The target was a bacterial Coenzyme Q-binding protein COQ10 START domain-containing protein.

Target sequence: MALTGEHTVEIAAAIEDVYAIAADLEQAPEWQGSLQSVTILERDAAGRAVHVETISDAKVKTIRSFLRFSYDPHTAMDWSQEKGDVKSLYGRWSFDDLGGGRTRATYRLEVDPGRLLGMLVRGPAEDRVRKALVDDAAEGLRTRAERR

Starting minibinder sequence: SERELLELLLKFLWYVAESINADINEKEEEFAQNPSEEIKRQIRTLMSEVREVMQQIKDVQEMLAQ

Predicted structure:
Amino acid sequence: MALTGEHTVEIAAAIEDVYAIAADLEQAPEWQGSLQSVTILERDAAGRAVHVETISDAKVKTIRSFLRFSYDPHTAMDWSQEKGDVKSLYGRWSFDDLGGGRTRATYRLEVDPGRLLGMLVRGPAEDRVRKALVDDAAEGLRTRAERR
Amino acid sequence: SERELLELLLKFLWYVAESINADINEKEEEFAQNPSEEIKRQIRTLMSEVREVMQQIKDVQEMLAQ
């Protein structure tokens, strides 16, 4: 069983600025609390990070993931785990221009932590994980993008 | 190993239980300043959640005892 979650925020900032913050992966640990570090392993010809190592804080253990990123500026970006401490992981930002310097951003995450953990992390424990990984990430982007 | 994974899970479940208890304490302080049925209902929900996590802890402990 996989943990899935989706959270949407409206941000008082232009879509280009919001997208740039989300795509600036090396700075993400500053506003995405579950993320301890990001290391860019490979960039494409446009300078965008396409292969990335992340270290995430799960409170009792750090989680290492090697992620492959794809971009559709200024509409979306997504990533998936090539290898790492979880069985599988897929994530996506999507953005809608609301006009008037406002953006709707949606963060979606699908994680399979593995068969045994998937069986035993349910109910309130799963809810706390979803909030930390999904809801707080979307709220963090809003806070960062609205900071002057 | 499976045993090492179960031990890690147990630590995580204890962390979750402690987090819920902290939220209960915070809501109890809020209730003391602004009593309301909404806050009391929130506290009852959190208590139900921590009981569920404590049952999960018990289940994992029984698996480790085998």

Every structure and outcome described here was predicted by computation, and none was measured.

The first step put lysine in place of the binder's Leu6, and the design ranked about the same as the start. The leucine, on helix 1, had only grazed target Leu120, while the lysine lay against target Met119. Binder Phe12 also picked up target Leu117. These contacts brought no evident advantage, and the starting design remained the running best.

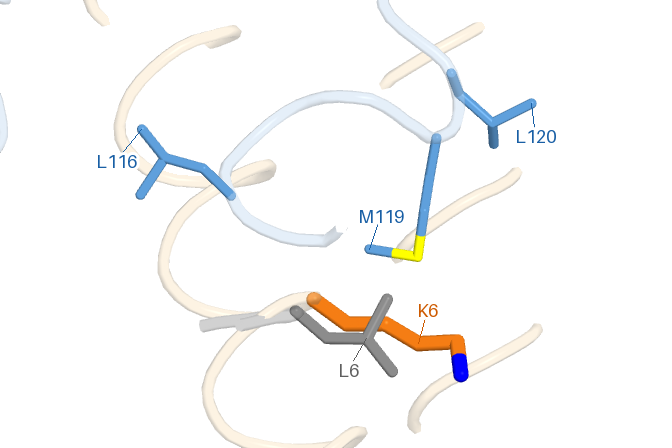
Lysine (orange) in place of binder Leu6 (gray), with target Leu116, Met119 and Leu120 in blue. Here and below, any dashes link polar atoms that lie close in one sampled model; only those that persist from model to model count as bonds in the text.

Tryptophan in place of binder Tyr15, together with leucine in place of Glu49, was predicted to diminish binding. The larger ring kept the tyrosine's contact with target Lys59 and reached Arg128, Val129 and Ala132, while position 49 stayed against target Pro124. However, the binder shifted, and its Gln56 lost a hydrogen bond to the backbone of target Arg122. Accommodating the tryptophan may have caused the shift, though neither substitution was tried alone. Both were dropped.

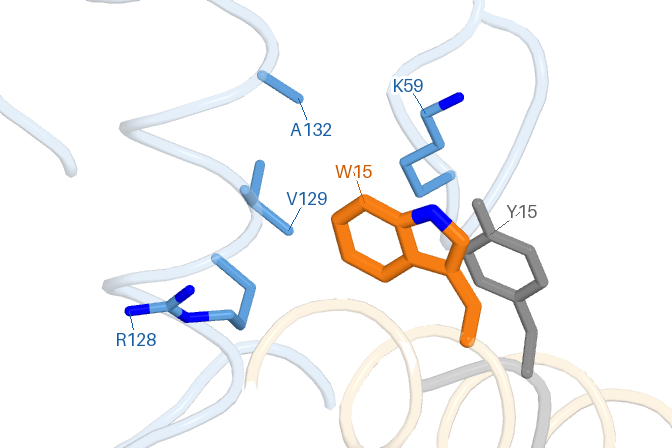
Tryptophan in place of binder Tyr15, with target Lys59, Arg128, Val129 and Ala132.

With glutamate in place of Ser19 on helix 1, the binder ranked better. The serine's hydrogen bond to target Arg128 became a salt bridge. A longer, negatively charged side chain probably made a more suitable partner for the positive arginine. This design became the running best.

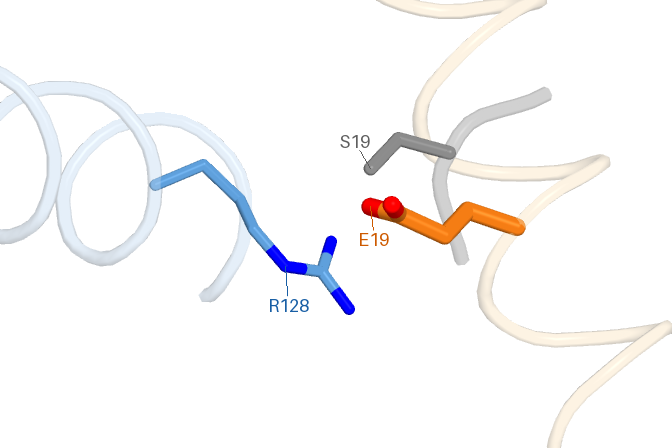
Glutamate in place of binder Ser19, with target Arg128.

Aspartate in place of Glu49, on the binder's helix 2, left the ranking essentially unchanged. Both acids rested against target Pro124, so that contact apparently did not need glutamate's extra carbon. Glu49 was retained.

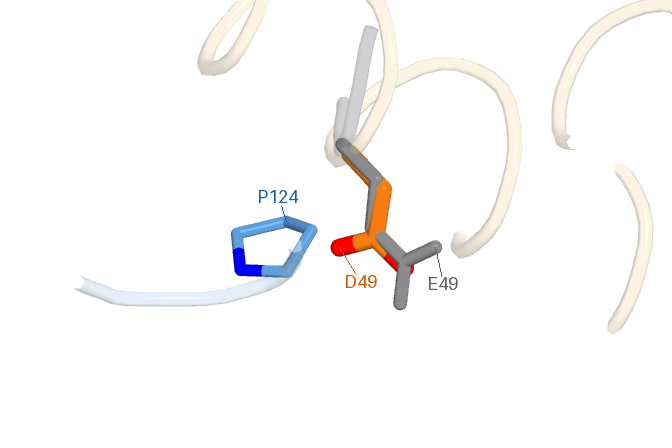
Aspartate in place of binder Glu49, with target Pro124.

The next step combined valine in place of binder Leu6 with alanine in place of Gln56, and it ranked far worse. In the running best, Leu6 lay against target Leu116, which the shorter valine scarcely reached. Alanine, having no polar side chain, lost the hydrogen bond to the backbone of target Arg122 and made no lasting contact instead. Either loss could have contributed, and neither substitution was kept.

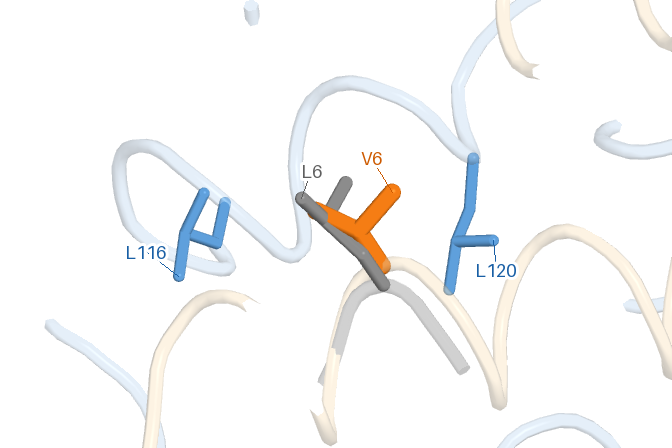
Valine in place of binder Leu6, with target Leu116 and Leu120.

Three substitutions on the binder's helix 1 followed: phenylalanine in place of Leu8, isoleucine in place of Leu9 and tyrosine in place of Phe12. Together they were predicted to boost binding. Leu8 had only brushed target Val60 and Lys61, whereas the phenylalanine settled against Lys61. Position 9 went from contacting target Val60 and Leu120 to nestling among the hydrophobic Leu116, Leu117, Leu120 and Val121. The tyrosine preserved the old ring's contacts with target Lys59, Val60, Ala125 and Val129 and added a hydrogen bond to the Ala125 backbone. Binder Met63 also gained target Met119.

Closer hydrophobic fit and the new hydrogen bond were both plausible causes, but their shares could not be separated. All three substitutions entered the running best.

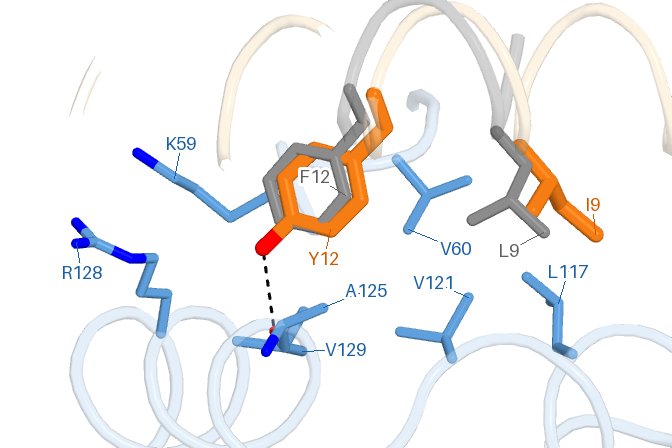
Tyrosine in place of binder Phe12 and isoleucine in place of Leu9, with target Lys59, Val60, Leu117, Val121, Ala125, Arg128 and Val129.

A binder with tyrosine in place of Phe8, arginine in place of Tyr12 and asparagine in place of Asp59 ranked far worse. It could not be placed reliably on the target, so there were no new contacts to interpret. Previously, Phe8 had met target Lys61, Asp59 had skimmed target Leu120, and Tyr12 had occupied a largely nonpolar site. Introducing a charge there was a possible cause, which this step alone could not establish. The running best stood.

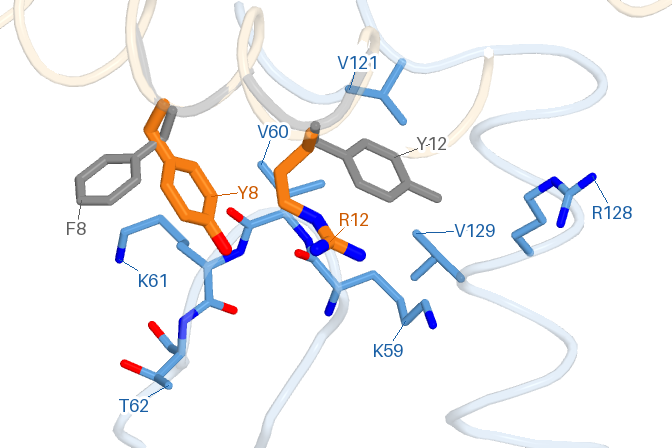
Arginine in place of binder Tyr12 and tyrosine in place of Phe8, laid onto the earlier design's pose, with target Lys59, Val60, Lys61, Thr62, Val121, Arg128 and Val129.

Serine in place of binder Phe8, paired with methionine in place of Asp59, ranked better. The serine gave up the ring's contact with target Lys61 and only brushed target Val60. On helix 2, the methionine lay against target Leu120, which the aspartate had hardly reached. Binder Ile9 meanwhile exchanged target Leu116 for target Val60. A flexible, nonpolar side chain probably suited Leu120 better than an acid did, although the serine may also have helped. Both substitutions were carried forward.

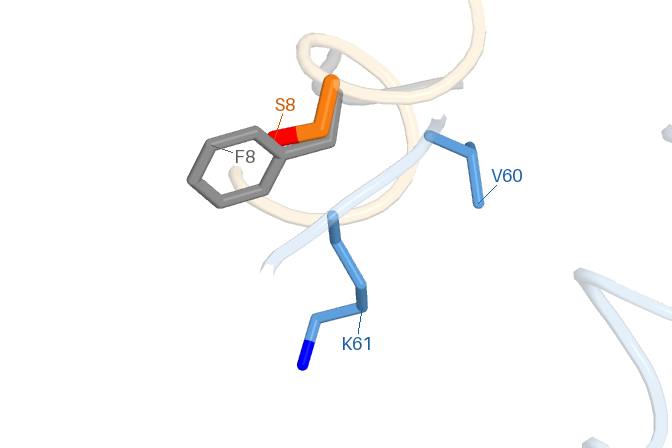
Serine in place of binder Phe8, with target Val60 and Lys61.

The binder then received asparagine in place of Glu2, glutamate in place of Tyr12 and aspartate in place of Glu49, which was predicted to diminish binding sharply. It adopted another pose, in which none of these residues held a contact. Position 2 lost target Leu116, position 49 lost target Pro124, and position 12 lost its whole site around target Ala125. Since aspartate at 49 had been tolerated earlier, the other two were the likelier causes. All were discarded.

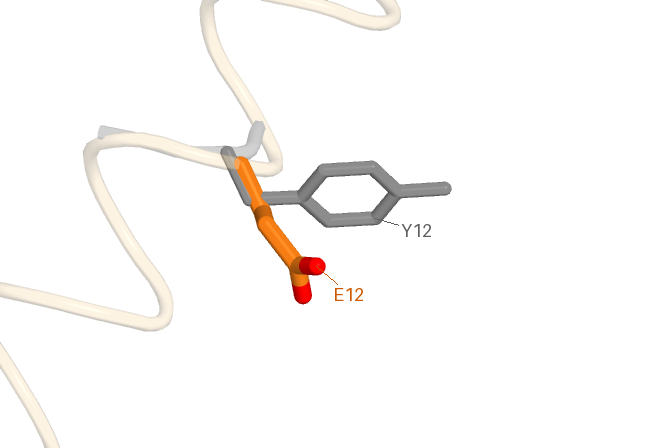
Glutamate in place of binder Tyr12, with the old binder laid onto the new pose.

Glutamine in place of binder Glu2 and aspartate in place of Glu52 together ranked far worse. The glutamates had rested on target Leu116 and Pro124, respectively, and neither replacement stayed in touch with the target. The charge at position 2 or the reach at position 52 may have mattered, but the contacts did not show why such conservative changes cost so much. Both glutamates stayed.

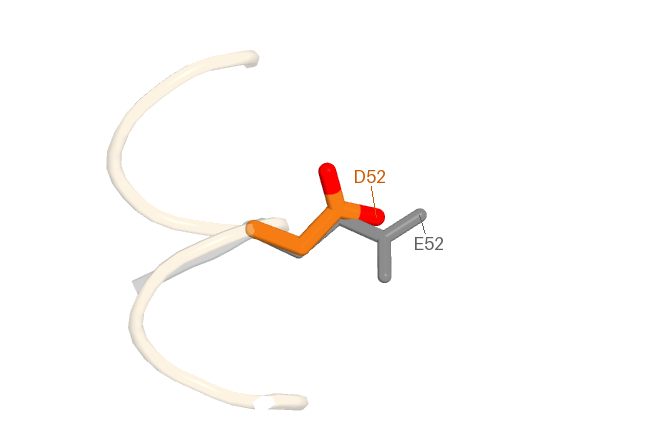
Aspartate in place of binder Glu52, with the old binder superimposed on the new pose.

Another step put serine in place of binder Tyr12, valine in place of Glu49 and tyrosine in place of Glu52, and the result ranked much worse. The binder sat differently, with the serine making none of the ring's former contacts and positions 49 and 52 both parted from target Pro124. Because both helices were altered at once, no single substitution could be blamed, and none was adopted.

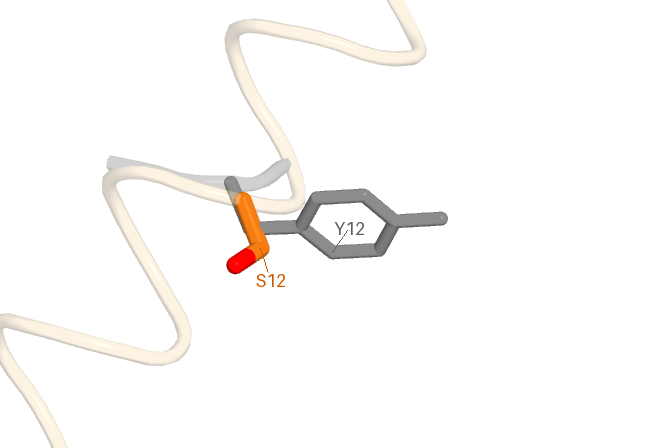
Serine in place of binder Tyr12, with the old binder overlaid on the new pose.

On its own, arginine in place of binder Tyr12 was predicted to diminish binding greatly. The contacts with target Lys59, Val60, Ala125 and Val129 disappeared, along with the backbone hydrogen bond, and the binder moved to a different pose. This isolated position 12, suggesting that a flexible, charged chain could not stand in for an aromatic ring on that mostly nonpolar surface. Loss of the ring would also fit the earlier combinations containing arginine, glutamate or serine there. Tyr12 was kept.

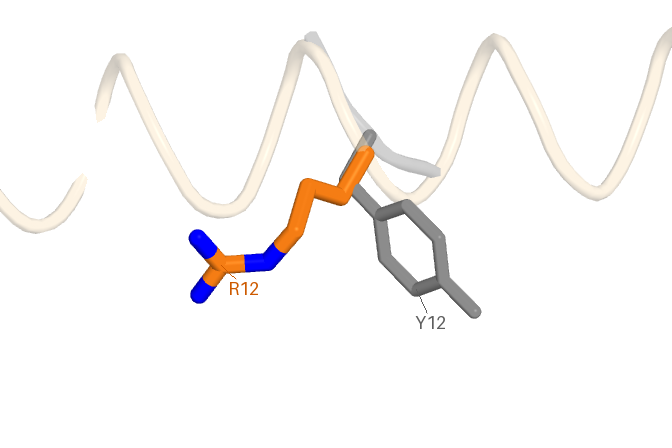
Arginine in place of binder Tyr12, with the old binder laid onto the new pose.

With tyrosine in place of the binder's own Val60, on helix 2, the design ranked far worse. The tyrosine retained the valine's contact with target Leu120, added Met119 and formed a hydrogen bond to the Leu116 backbone. Binder Ile9, Leu13 and Met59 also gained target Leu116, Leu120 and Met119, respectively. Yet Ile9 lost target Leu120 and Val121, and binder Gln56 lost its bond to target Arg122. The bulky ring seemed to have rearranged a snug interface, displacing interactions worth more than those it created. The valine remained.

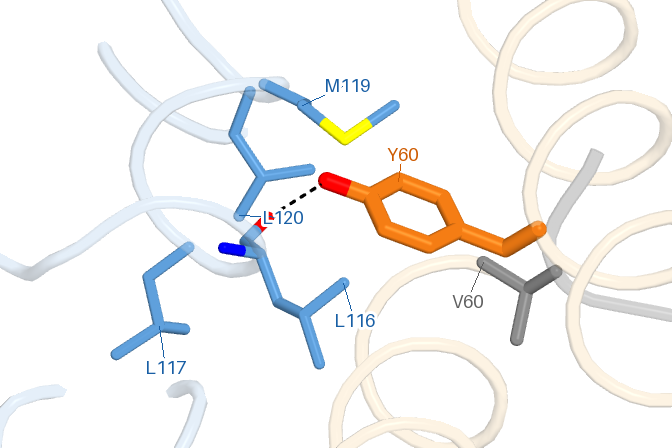
Tyrosine in place of binder Val60, with target Leu116, Leu117, Met119 and Leu120.

Arginine in place of binder Glu2, phenylalanine in place of Leu5 and leucine in place of Ile9 were jointly predicted to diminish binding severely. The old residues had together covered target Val60, Lys61, Leu116, Leu117, Leu120 and Val121. In the variant's altered pose, none of the new ones engaged the target consistently. Leucine at 9 had been compatible with this site in the starting design, so charge reversal at 2 or extra bulk at 5 may have contributed. The running best was unchanged.

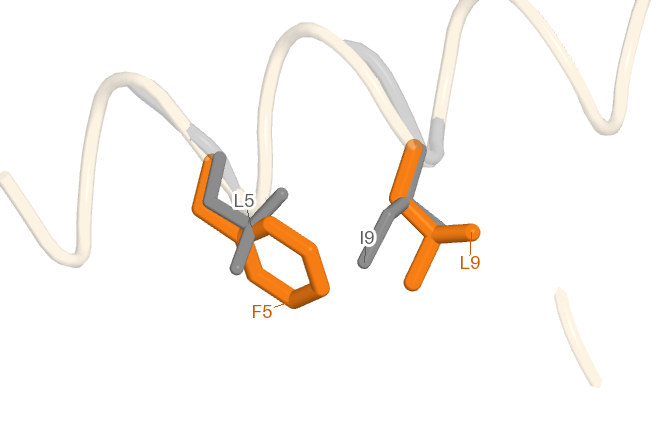
Leucine in place of binder Ile9 and phenylalanine in place of Leu5, with the old binder superimposed on the new pose.

Glutamine in place of binder Glu49 made no appreciable difference to the ranking. The neutral amide met target Pro124 as the acid had, suggesting that this contact did not depend on charge. The substitution was not carried forward.

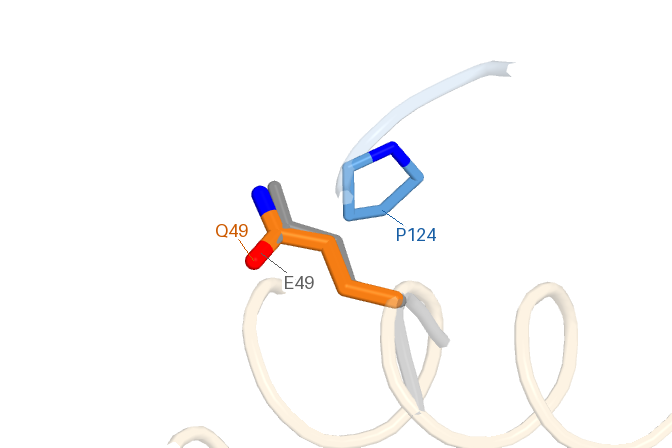
Glutamine in place of binder Glu49, with target Pro124.

A design with aspartate in place of binder Asn34 ranked about level with the running best. Neither residue at this loop position had a persistent contact with the target, which probably explained why the added charge mattered little. Asn34 stayed.

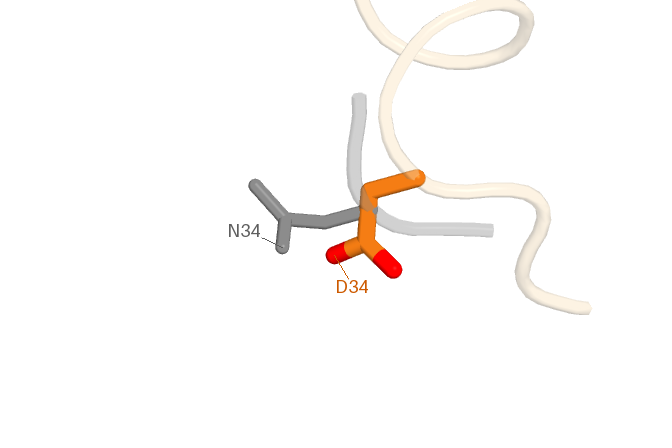
Aspartate in place of binder Asn34.

The best design overall carried serine in place of Leu8, isoleucine in place of Leu9, tyrosine in place of Phe12, glutamate in place of Ser19 and methionine in place of Asp59. It ranked far better than the start, and its interface was predicted with confidence.

Final sequence: SERELLESILKYLWYVAEEINADINEKEEEFAQNPSEEIKRQIRTLMSEVREVMQQIKMVQEMLAQ

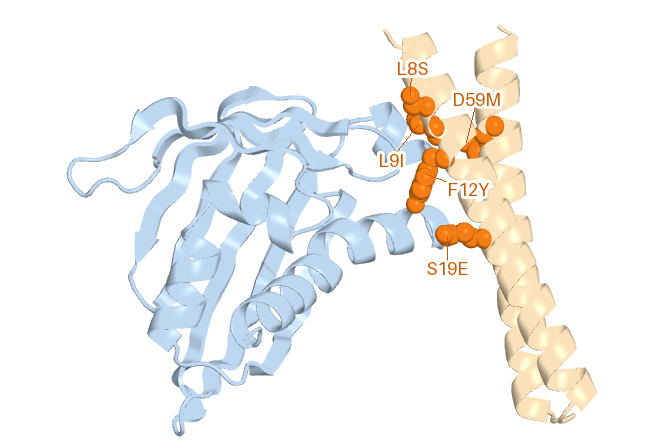
The whole final complex, with the target in pale blue, the binder in pale orange and the side chains that differ from the start as orange spheres.

On the binder's helix 1, the predictions favored an aromatic ring at position 12, where tyrosine lay against target Lys59, Val60, Ala125 and Val129 and bonded to the Ala125 backbone. They also favored glutamate at 19 opposite target Arg128, the only gain traced to a single substitution. The target's hydrophobic stretch from Leu116 to Val121 was best matched by nonpolar, nonaromatic side chains from both binder helices: Leu5, Ile9, Met59, Val60 and Met63. Nearby, binder Val16 met target Ala125, and binder Val53 met target Pro124.

The predictions also supported keeping binder Gln56 for its bond to the target Arg122 backbone, along with binder Glu2 and Glu52, although these were only changed in combinations. Binder position 8 needed no large side chain, and position 49 accepted aspartate or glutamine. The changes to avoid were replacing the ring at 12 with a charged or small polar residue, crowding position 60 with a bulky ring and, less certainly, enlarging position 5 or 15. Added contacts were not favored when they came at the expense of the existing hydrophobic fit or the Gln56 hydrogen bond.